Editing an antibody Fv against a KH domain-containing protein

The target is the ATP-dependent RNA helicase PRP5/DDX46/KHDC4 KH domain-containing protein from the 50 kb inversion clade.

Target sequence, possibly a single domain: MGEHYEGELEINDFPLNARWKVTHKETLGPISEWTGAAITTRGQFFPSGKVPGPGDRKLYLFIQGPTEQSVNRAKAELKRVLEDITNPN

Starting heavy and light chains, each numbered sequentially: VH: EVQLVESGGGLVQPGGSLRLSCAASGFTISSAWMHWVRQAPGKGLEWVAYISARSGYTSYADSVKGRFTISADTSKNTAYLQMNSLRAEDTAVYYCARTEKSDPTKRALDYWGQGTLVTVSS VL: DIQMTQSPSSLSASVGDRVTITCRASQSIYDDLAWYQQKPGKAPKLLIYSASSLQSGVPSRFSGSRSGTDFTLTISSLQPEDFATYYCQQIFYRPFTFGQGTKVEIK

Backbone model:
Amino acid sequence: MGEHYEGELEINDFPLNARWKVTHKETLGPISEWTGAAITTRGQFFPSGKVPGPGDRKLYLFIQGPTEQSVNRAKAELKRVLEDITNPN
Amino acid sequence: EVQLVESGGGLVQPGGSLRLSCAASGFTISSAWMHWVRQAPGKGLEWVAYISARSGYTSYADSVKGRFTISADTSKNTAYLQMNSLRAEDTAVYYCARTEKSDPTKRALDYWGQGTLVTVSS
Amino acid sequence: DIQMTQSPSSLSASVGDRVTITCRASQSIYDDLAWYQQKPGKAPKLLIYSASSLQSGVPSRFSGSRSGTDFTLTISSLQPEDFATYYCQQIFYRPFTFGQGTKVEIK
Repeated sequence: MGEHYEGELEINDFPLNARWKVTHKETLGPISEWTGAAITTRGQFFPSGKVPGPGDRKLYLFIQGPTEQSVNRAKAELKRVLEDITNPN
Repeated sequence: EVQLVESGGGLVQPGGSLRLSCAASGFTISSAWMHWVRQAPGKGLEWVAYISARSGYTSYADSVKGRFTISADTSKNTAYLQMNSLRAEDTAVYYCARTEKSDPTKRALDYWGQGTLVTVSS
Repeated sequence: DIQMTQSPSSLSASVGDRVTITCRASQSIYDDLAWYQQKPGKAPKLLIYSASSLQSGVPSRFSGSRSGTDFTLTISSLQPEDFATYYCQQIFYRPFTFGQGTKVEIK
């Protein structure tokens, strides 16, 4: 069964350590495993005050899965990782 | 036939340590996530932790983070729960359970062991 | 964390009755809801996964349904072996929380 559902999670404006963590295969692998979704990094990083050129996009994660649940699980897990790094307690 | 058998429960003093084992048969734990779920006497169920035995990825409930460590030994087809700095509120029957990896539409604890009792008391 | 509020806490019923137990999630979990049966002194047993899918070997009198964040377990005709405590669990994202349980007792 191929990937039939898609989702995106913009990450450009998160801190460097958060962006690094959620694009690293040691993070993405386990999340893809549990959720059933494939996660790839797309776009380019643009610092504050810079605007993407025509055809360019700010950094985001592209999420594909065989079910809507797979995509929604993955998005939630990725948001958790970003939030844990950005707002540690 | 899928079977999970917990062992290692017992009586331990507060601050002590205990290691639980979950021996699996009828499937290979590398094809599954292994979970620990506990139930205090007369109370409901509480998810504790899981591990993907193949990748080693783990996750824990906040109540046990920093004190408990879940692990797996695929060569022995066994999952473990190392429990340190035990407290009275950790007293419970500890169940291991599995989630099969083959169907992403099925996320549930489809097989459970019979549990092992851990009592933390002075 | 996602909270699962289960109701009622207990109920009394007779053999042959239609029994309904509900679970409400504190946020959307889509269909990532499982139902378990637990008899005293025994491990829980999976009944329903993905909100409405019947686990292999579970009698067809058990069914599950979802409306938004509200989930229902139904036993169409209660049998003597169905007197037990029932738990829902969200398995959408960690921690994978359970409802507090519903005890089904003989009337």

Binding was never measured, and every structure and outcome here is a computed prediction.

Round 1 makes two edits in CDR-H3, heavy Pro104Val and Thr105Glu, and the pair is predicted to stabilize the complex. Valine keeps the backbone hydrogen bond that proline makes to target Arg73. The longer glutamate rests against target Thr67, which threonine only grazes, and light Asp32 gains contact with target Gln69. Extra reach or a less constrained loop could be responsible. This design becomes the parent sequence, the best so far and the base for further edits.

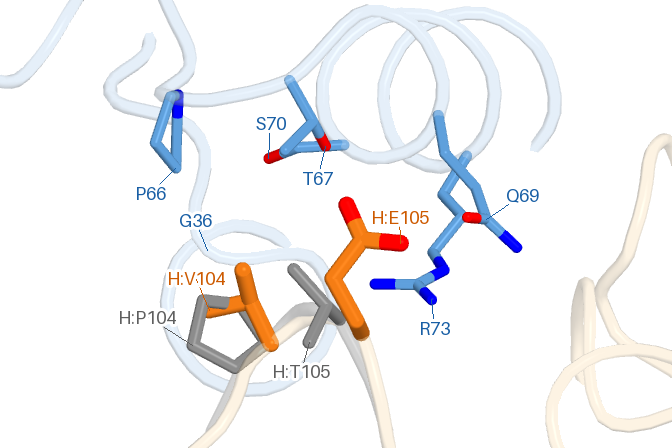
Heavy Pro104Val and Thr105Glu near target Thr67, Gln69 and Arg73, with old side chains gray, new ones orange and target residues blue. Throughout, dashed lines are the polar contacts of just the one model drawn; the description keeps to bonds found in a majority of the models.

Round 2 tries heavy Arg107Lys, which scores level with the parent sequence. Both residues lie against target Trp34 and hydrogen bond to its backbone, and lysine also touches target Arg73. Heavy Glu105 adds a hydrogen bond to target Thr67. Either long, basic side chain seems adequate, and the edit is not kept.

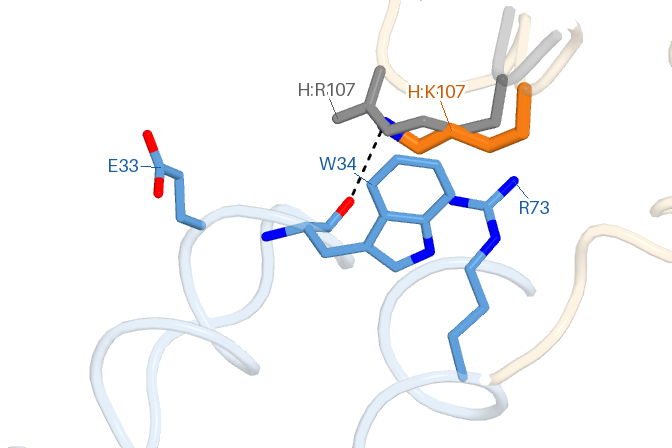
Heavy Arg107Lys beside target Glu33, Trp34 and Arg73.

In round 3, heavy Tyr50Asn and Lys101Trp together are predicted to destabilize the complex. The small asparagine hardly reaches target Trp34, against which the tyrosine sits. Tryptophan touches target Glu33 but cannot replace the lysine's salt bridge to it, and light Asp32 loses its hold on target Gln69. Any of these losses could matter, and both edits are dropped.

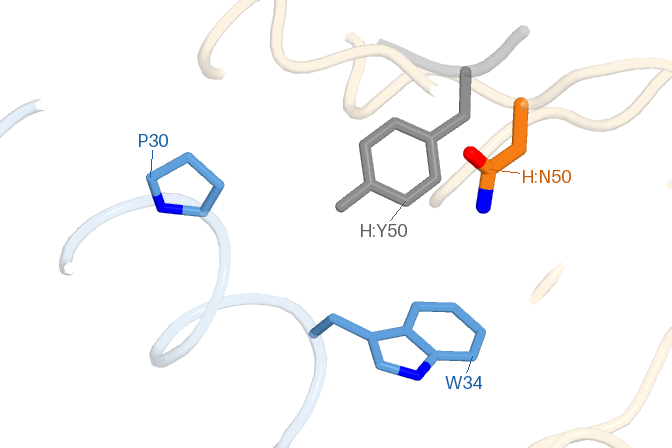
Heavy Tyr50Asn with target Pro30 and Trp34.

Round 4, heavy Lys101Arg, leaves predicted stability about unchanged. Arginine preserves the salt bridge to target Glu33 and lies closer against that residue. The position appears to accept either positive side chain, and the parent sequence keeps its lysine.

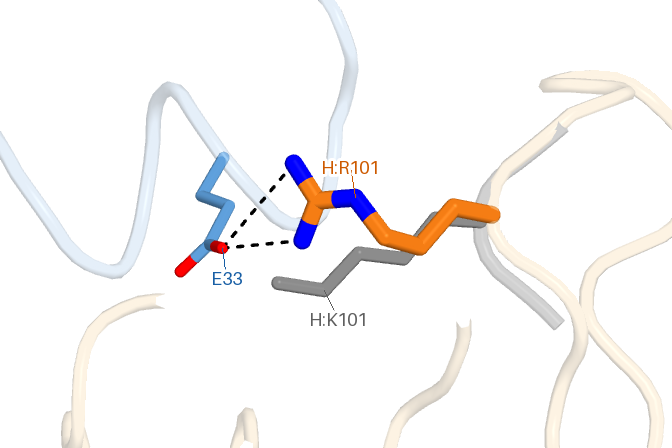
Heavy Lys101Arg next to target Glu33.

Round 5 brings heavy Arg54Ile to CDR-H2 and scores about the same as the parent sequence. Neither side chain does more than brush target Glu33, which may be why removing the charge costs nothing evident. The edit is set aside.

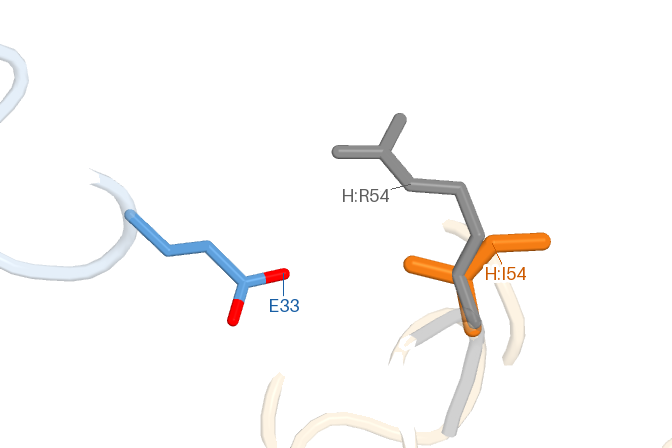
Heavy Arg54Ile and target Glu33.

Round 6 combines heavy Arg107Leu with light Arg94Tyr, and the design scores far below the parent sequence. It cannot be placed reliably on the target, so there are no new contacts to read. Chemically, leucine lacks a side-chain donor for the backbone of target Trp34, and tyrosine cannot reproduce the salt bridge from light Arg94 to target Glu77. These are plausible causes only, and neither edit is kept.

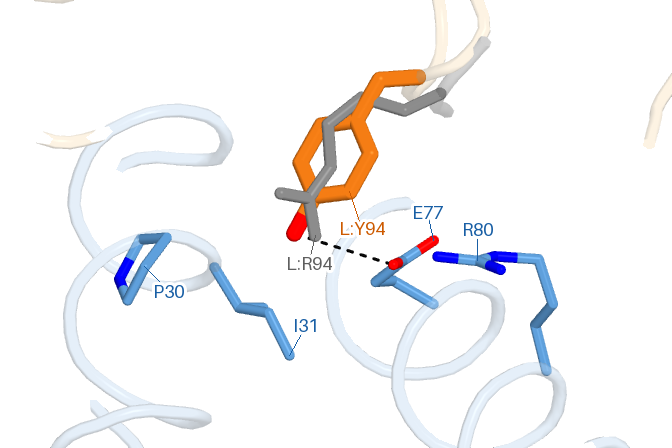
Light Arg94Tyr with target Pro30, Ile31, Glu77 and Arg80.

Heavy Glu105Gln and light Arg94Lys, in round 7, are predicted to destabilize the complex. Glutamine still meets target Thr67. Lysine retains the salt bridge to target Glu77 and a backbone hydrogen bond with target Arg80, but a second one, with Glu77, disappears. That bond or the negative charge at heavy 105 may account for the difference. The parent sequence stands.

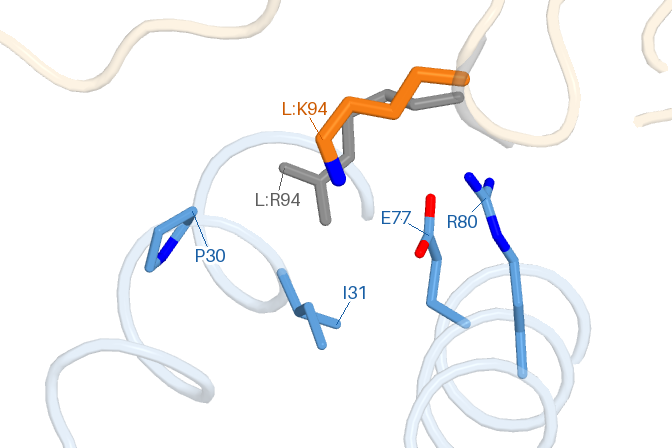
Light Arg94Lys near target Glu77 and Arg80.

Round 8 pairs heavy Tyr50Glu with light Tyr30His and is predicted to destabilize the complex greatly. Glutamate gives up most of the contact with target Trp34 and puts a charge near its largely nonpolar ring. Histidine keeps the light tyrosine's contact with target Asn72 and adds Gln69, while light Asp1 gains a salt bridge to target Arg80. These gains evidently do not compensate for replacing the tyrosines, and the pair is discarded.

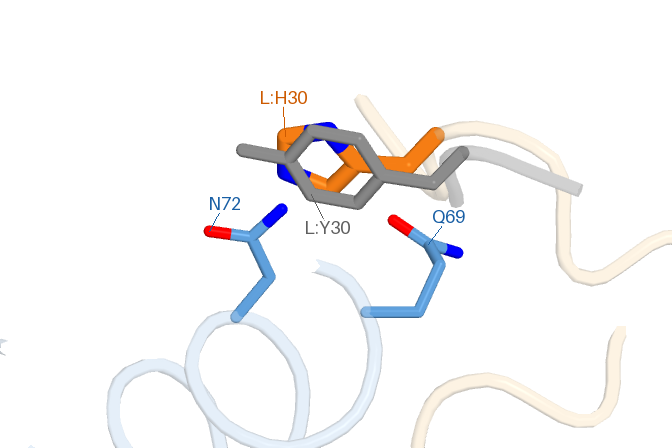
Light Tyr30His beside target Gln69 and Asn72.

With heavy Glu105Thr and Arg107Phe, round 9 scores below the parent sequence. Threonine touches target Thr67 and Gln69. Phenylalanine still leans on target Trp34 but loses the hydrogen bond to its backbone, and heavy His35, Tyr50 and Thr99 all lose contact with that tryptophan. A rigid ring may disturb the pocket around it, although the two edits cannot be separated. Neither goes forward.

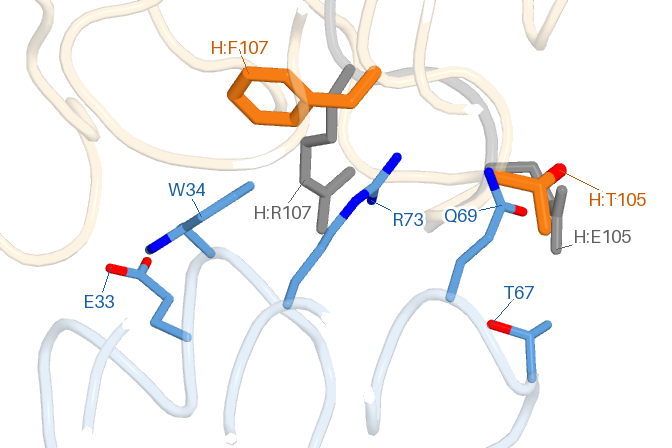
Heavy Arg107Phe and Glu105Thr among target Trp34, Thr67, Gln69 and Arg73.

Round 10 introduces heavy Trp33Phe and Ser55Arg, with no clear change in predicted stability. The smaller aromatic ring still reaches target Glu33 and Trp34. Arginine trades the serine's hydrogen bond to target Glu33 for simple contact, and heavy Tyr57 now touches that glutamate too. This edge seems tolerant, and the parent sequence stays as it is.

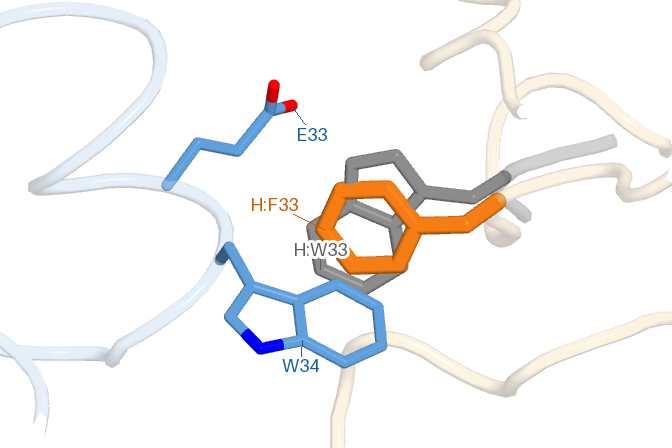
Heavy Trp33Phe with target Glu33 and Trp34.

In round 11, heavy Ser55Gly with light Tyr30His scores far below the parent sequence. Glycine has no hydroxyl to offer target Glu33, while histidine stays against target Asn72. Round 10 gives up the same hydrogen bond without a net penalty, so the contacts do not explain so large a drop. Light Tyr30His is suspect because round 8 shares it, but glycine could also loosen CDR-H2. Both edits are dropped.

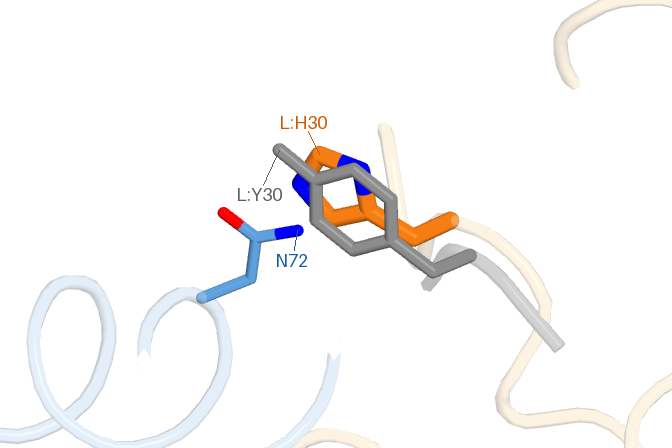
Light Tyr30His next to target Asn72.

Round 12 makes heavy Tyr57Ile and light Phe92Met, and scores on a par with the parent sequence. Isoleucine keeps target Pro30 but loses Gly29, and methionine keeps target Arg73 and Ala76 but loses Asn72. Light Ile91 gains a backbone hydrogen bond to target Trp34. Nonaromatic hydrophobic side chains appear sufficient at both sites, though the edits are not adopted.

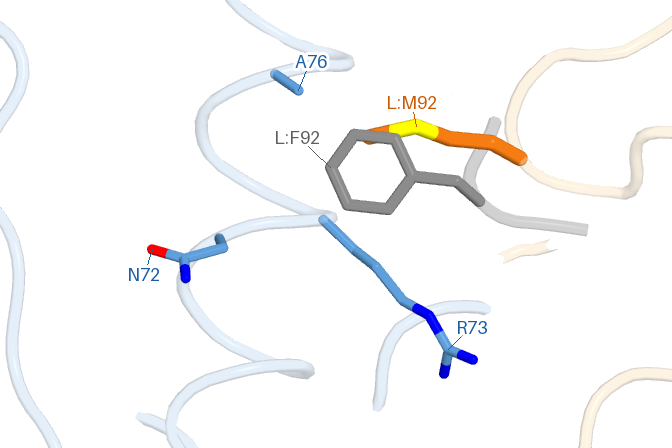
Light Phe92Met against target Asn72, Arg73 and Ala76.

Heavy Glu105Asp, the edit of round 13, is predicted to be neutral. The shorter acid hydrogen bonds to target Thr67 where glutamate rests against it, apparently an even trade. The parent sequence retains glutamate.

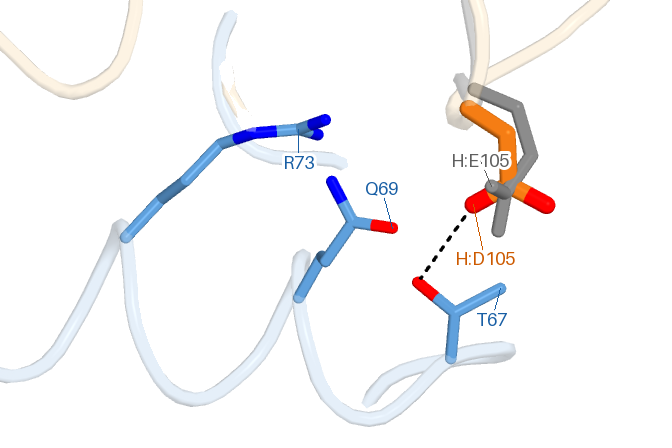
Heavy Glu105Asp near target Thr67, Gln69 and Arg73.

Round 14 changes CDR-L1 with light Tyr30Arg and Asp31Asn, which are predicted to destabilize the complex strongly. Arginine still touches target Asn72, and asparagine, like aspartate, only skims target Gln69, so the contacts offer little explanation. The loop becomes more positive and, as in rounds 8 and 11, loses its tyrosine, and either change could be costly. The edits are discarded.

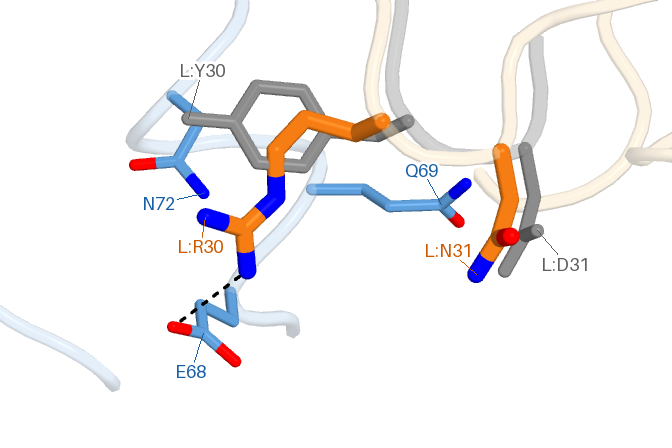
Light Tyr30Arg and Asp31Asn with target Glu68, Gln69 and Asn72.

Round 15 tests light Tyr93Ile in CDR-L3, and it scores above the parent sequence. Tyrosine lies across target Ala76, Glu77 and Arg80, whereas isoleucine here meets Ala76 and Glu77. No new contact explains the gain, but a compact, branched side chain may fit this helix surface better. The edit joins the parent sequence.

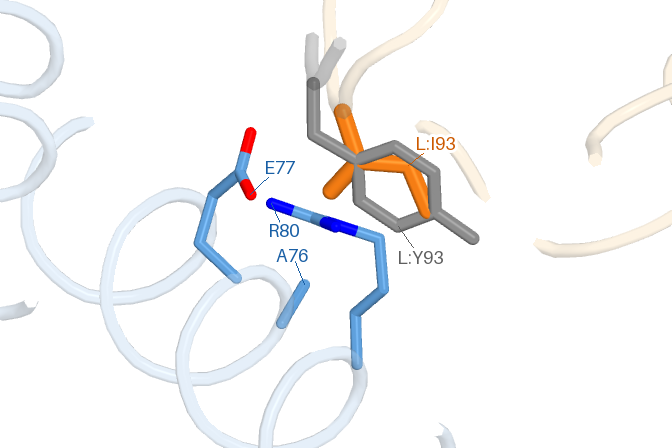
Light Tyr93Ile beside target Ala76, Glu77 and Arg80.

Round 16 combines heavy Arg107Lys with light Ile91Gly, and the pair is predicted to stabilize the complex. Lysine preserves the arginine's contacts with target Trp34 and Arg73, including the hydrogen bond to the Trp34 backbone, and remains near the like charge of Arg73. Glycine, like isoleucine, scarcely meets target Trp34. Elsewhere, heavy Trp33 shifts from target Glu33 to Pro30, and heavy Tyr57 reaches target Ile31 and hydrogen bonds to Glu77. Heavy His35 lets go of target Trp34, and heavy Ser52 of target Glu33. Removing bulk may let the interface resettle. The lysine is neutral on the earlier parent sequence of round 2, but glycine is never tried alone, so the gain belongs to the pair. Both are kept.

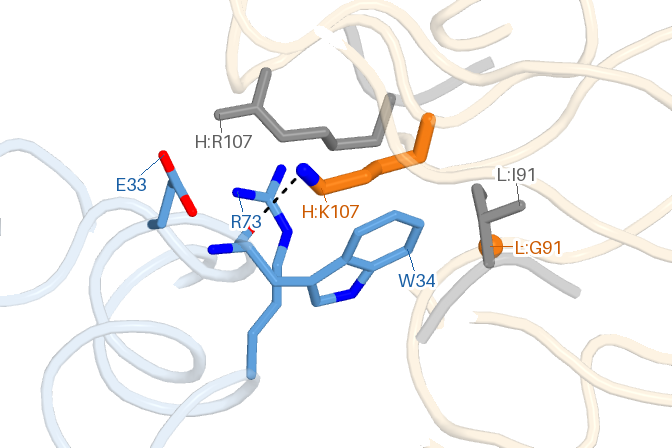
Heavy Arg107Lys and light Ile91Gly around target Glu33, Trp34 and Arg73.

The best design overall carries heavy Pro104Val, Thr105Glu and Arg107Lys with light Ile91Gly and Tyr93Ile. It scores far above the starting design, and its interface is predicted with confidence.

Final sequence: VH: EVQLVESGGGLVQPGGSLRLSCAASGFTISSAWMHWVRQAPGKGLEWVAYISARSGYTSYADSVKGRFTISADTSKNTAYLQMNSLRAEDTAVYYCARTEKSDVEKKALDYWGQGTLVTVSS VL: DIQMTQSPSSLSASVGDRVTITCRASQSIYDDLAWYQQKPGKAPKLLIYSASSLQSGVPSRFSGSRSGTDFTLTISSLQPEDFATYYCQQGFIRPFTFGQGTKVEIK

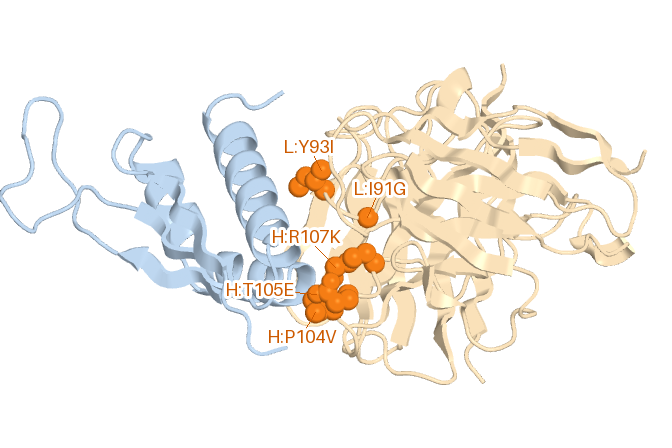
The whole final complex, with the target pale blue, the binder pale orange and side chains that differ from the start as orange spheres.

The predictions favor a binder that surrounds target Trp34, here with the rings of heavy Trp33, heavy Tyr50 and light Phe96 alongside heavy Thr99. They favor lysine or arginine at heavy 107 to bond to that tryptophan's backbone, either of the two at heavy 101 facing target Glu33, and arginine at light 94 facing target Glu77 and Asp84. An acid suits heavy 105, where the final glutamate joins light Asp32 in pairing with target Arg73. Along the same target helix, the preference is for light Tyr30 by Asn72, a hydrophobic residue at light 92 and isoleucine at light 93, with glycine at light 91 when heavy 107 is lysine.

The predictions argue against replacing light Tyr30 or Arg94, putting asparagine or glutamate at heavy 50, and trading the basic residues at heavy 101 or 107 for hydrophobic ones. Each of these cautions comes from paired edits, so the share of any single position remains an inference.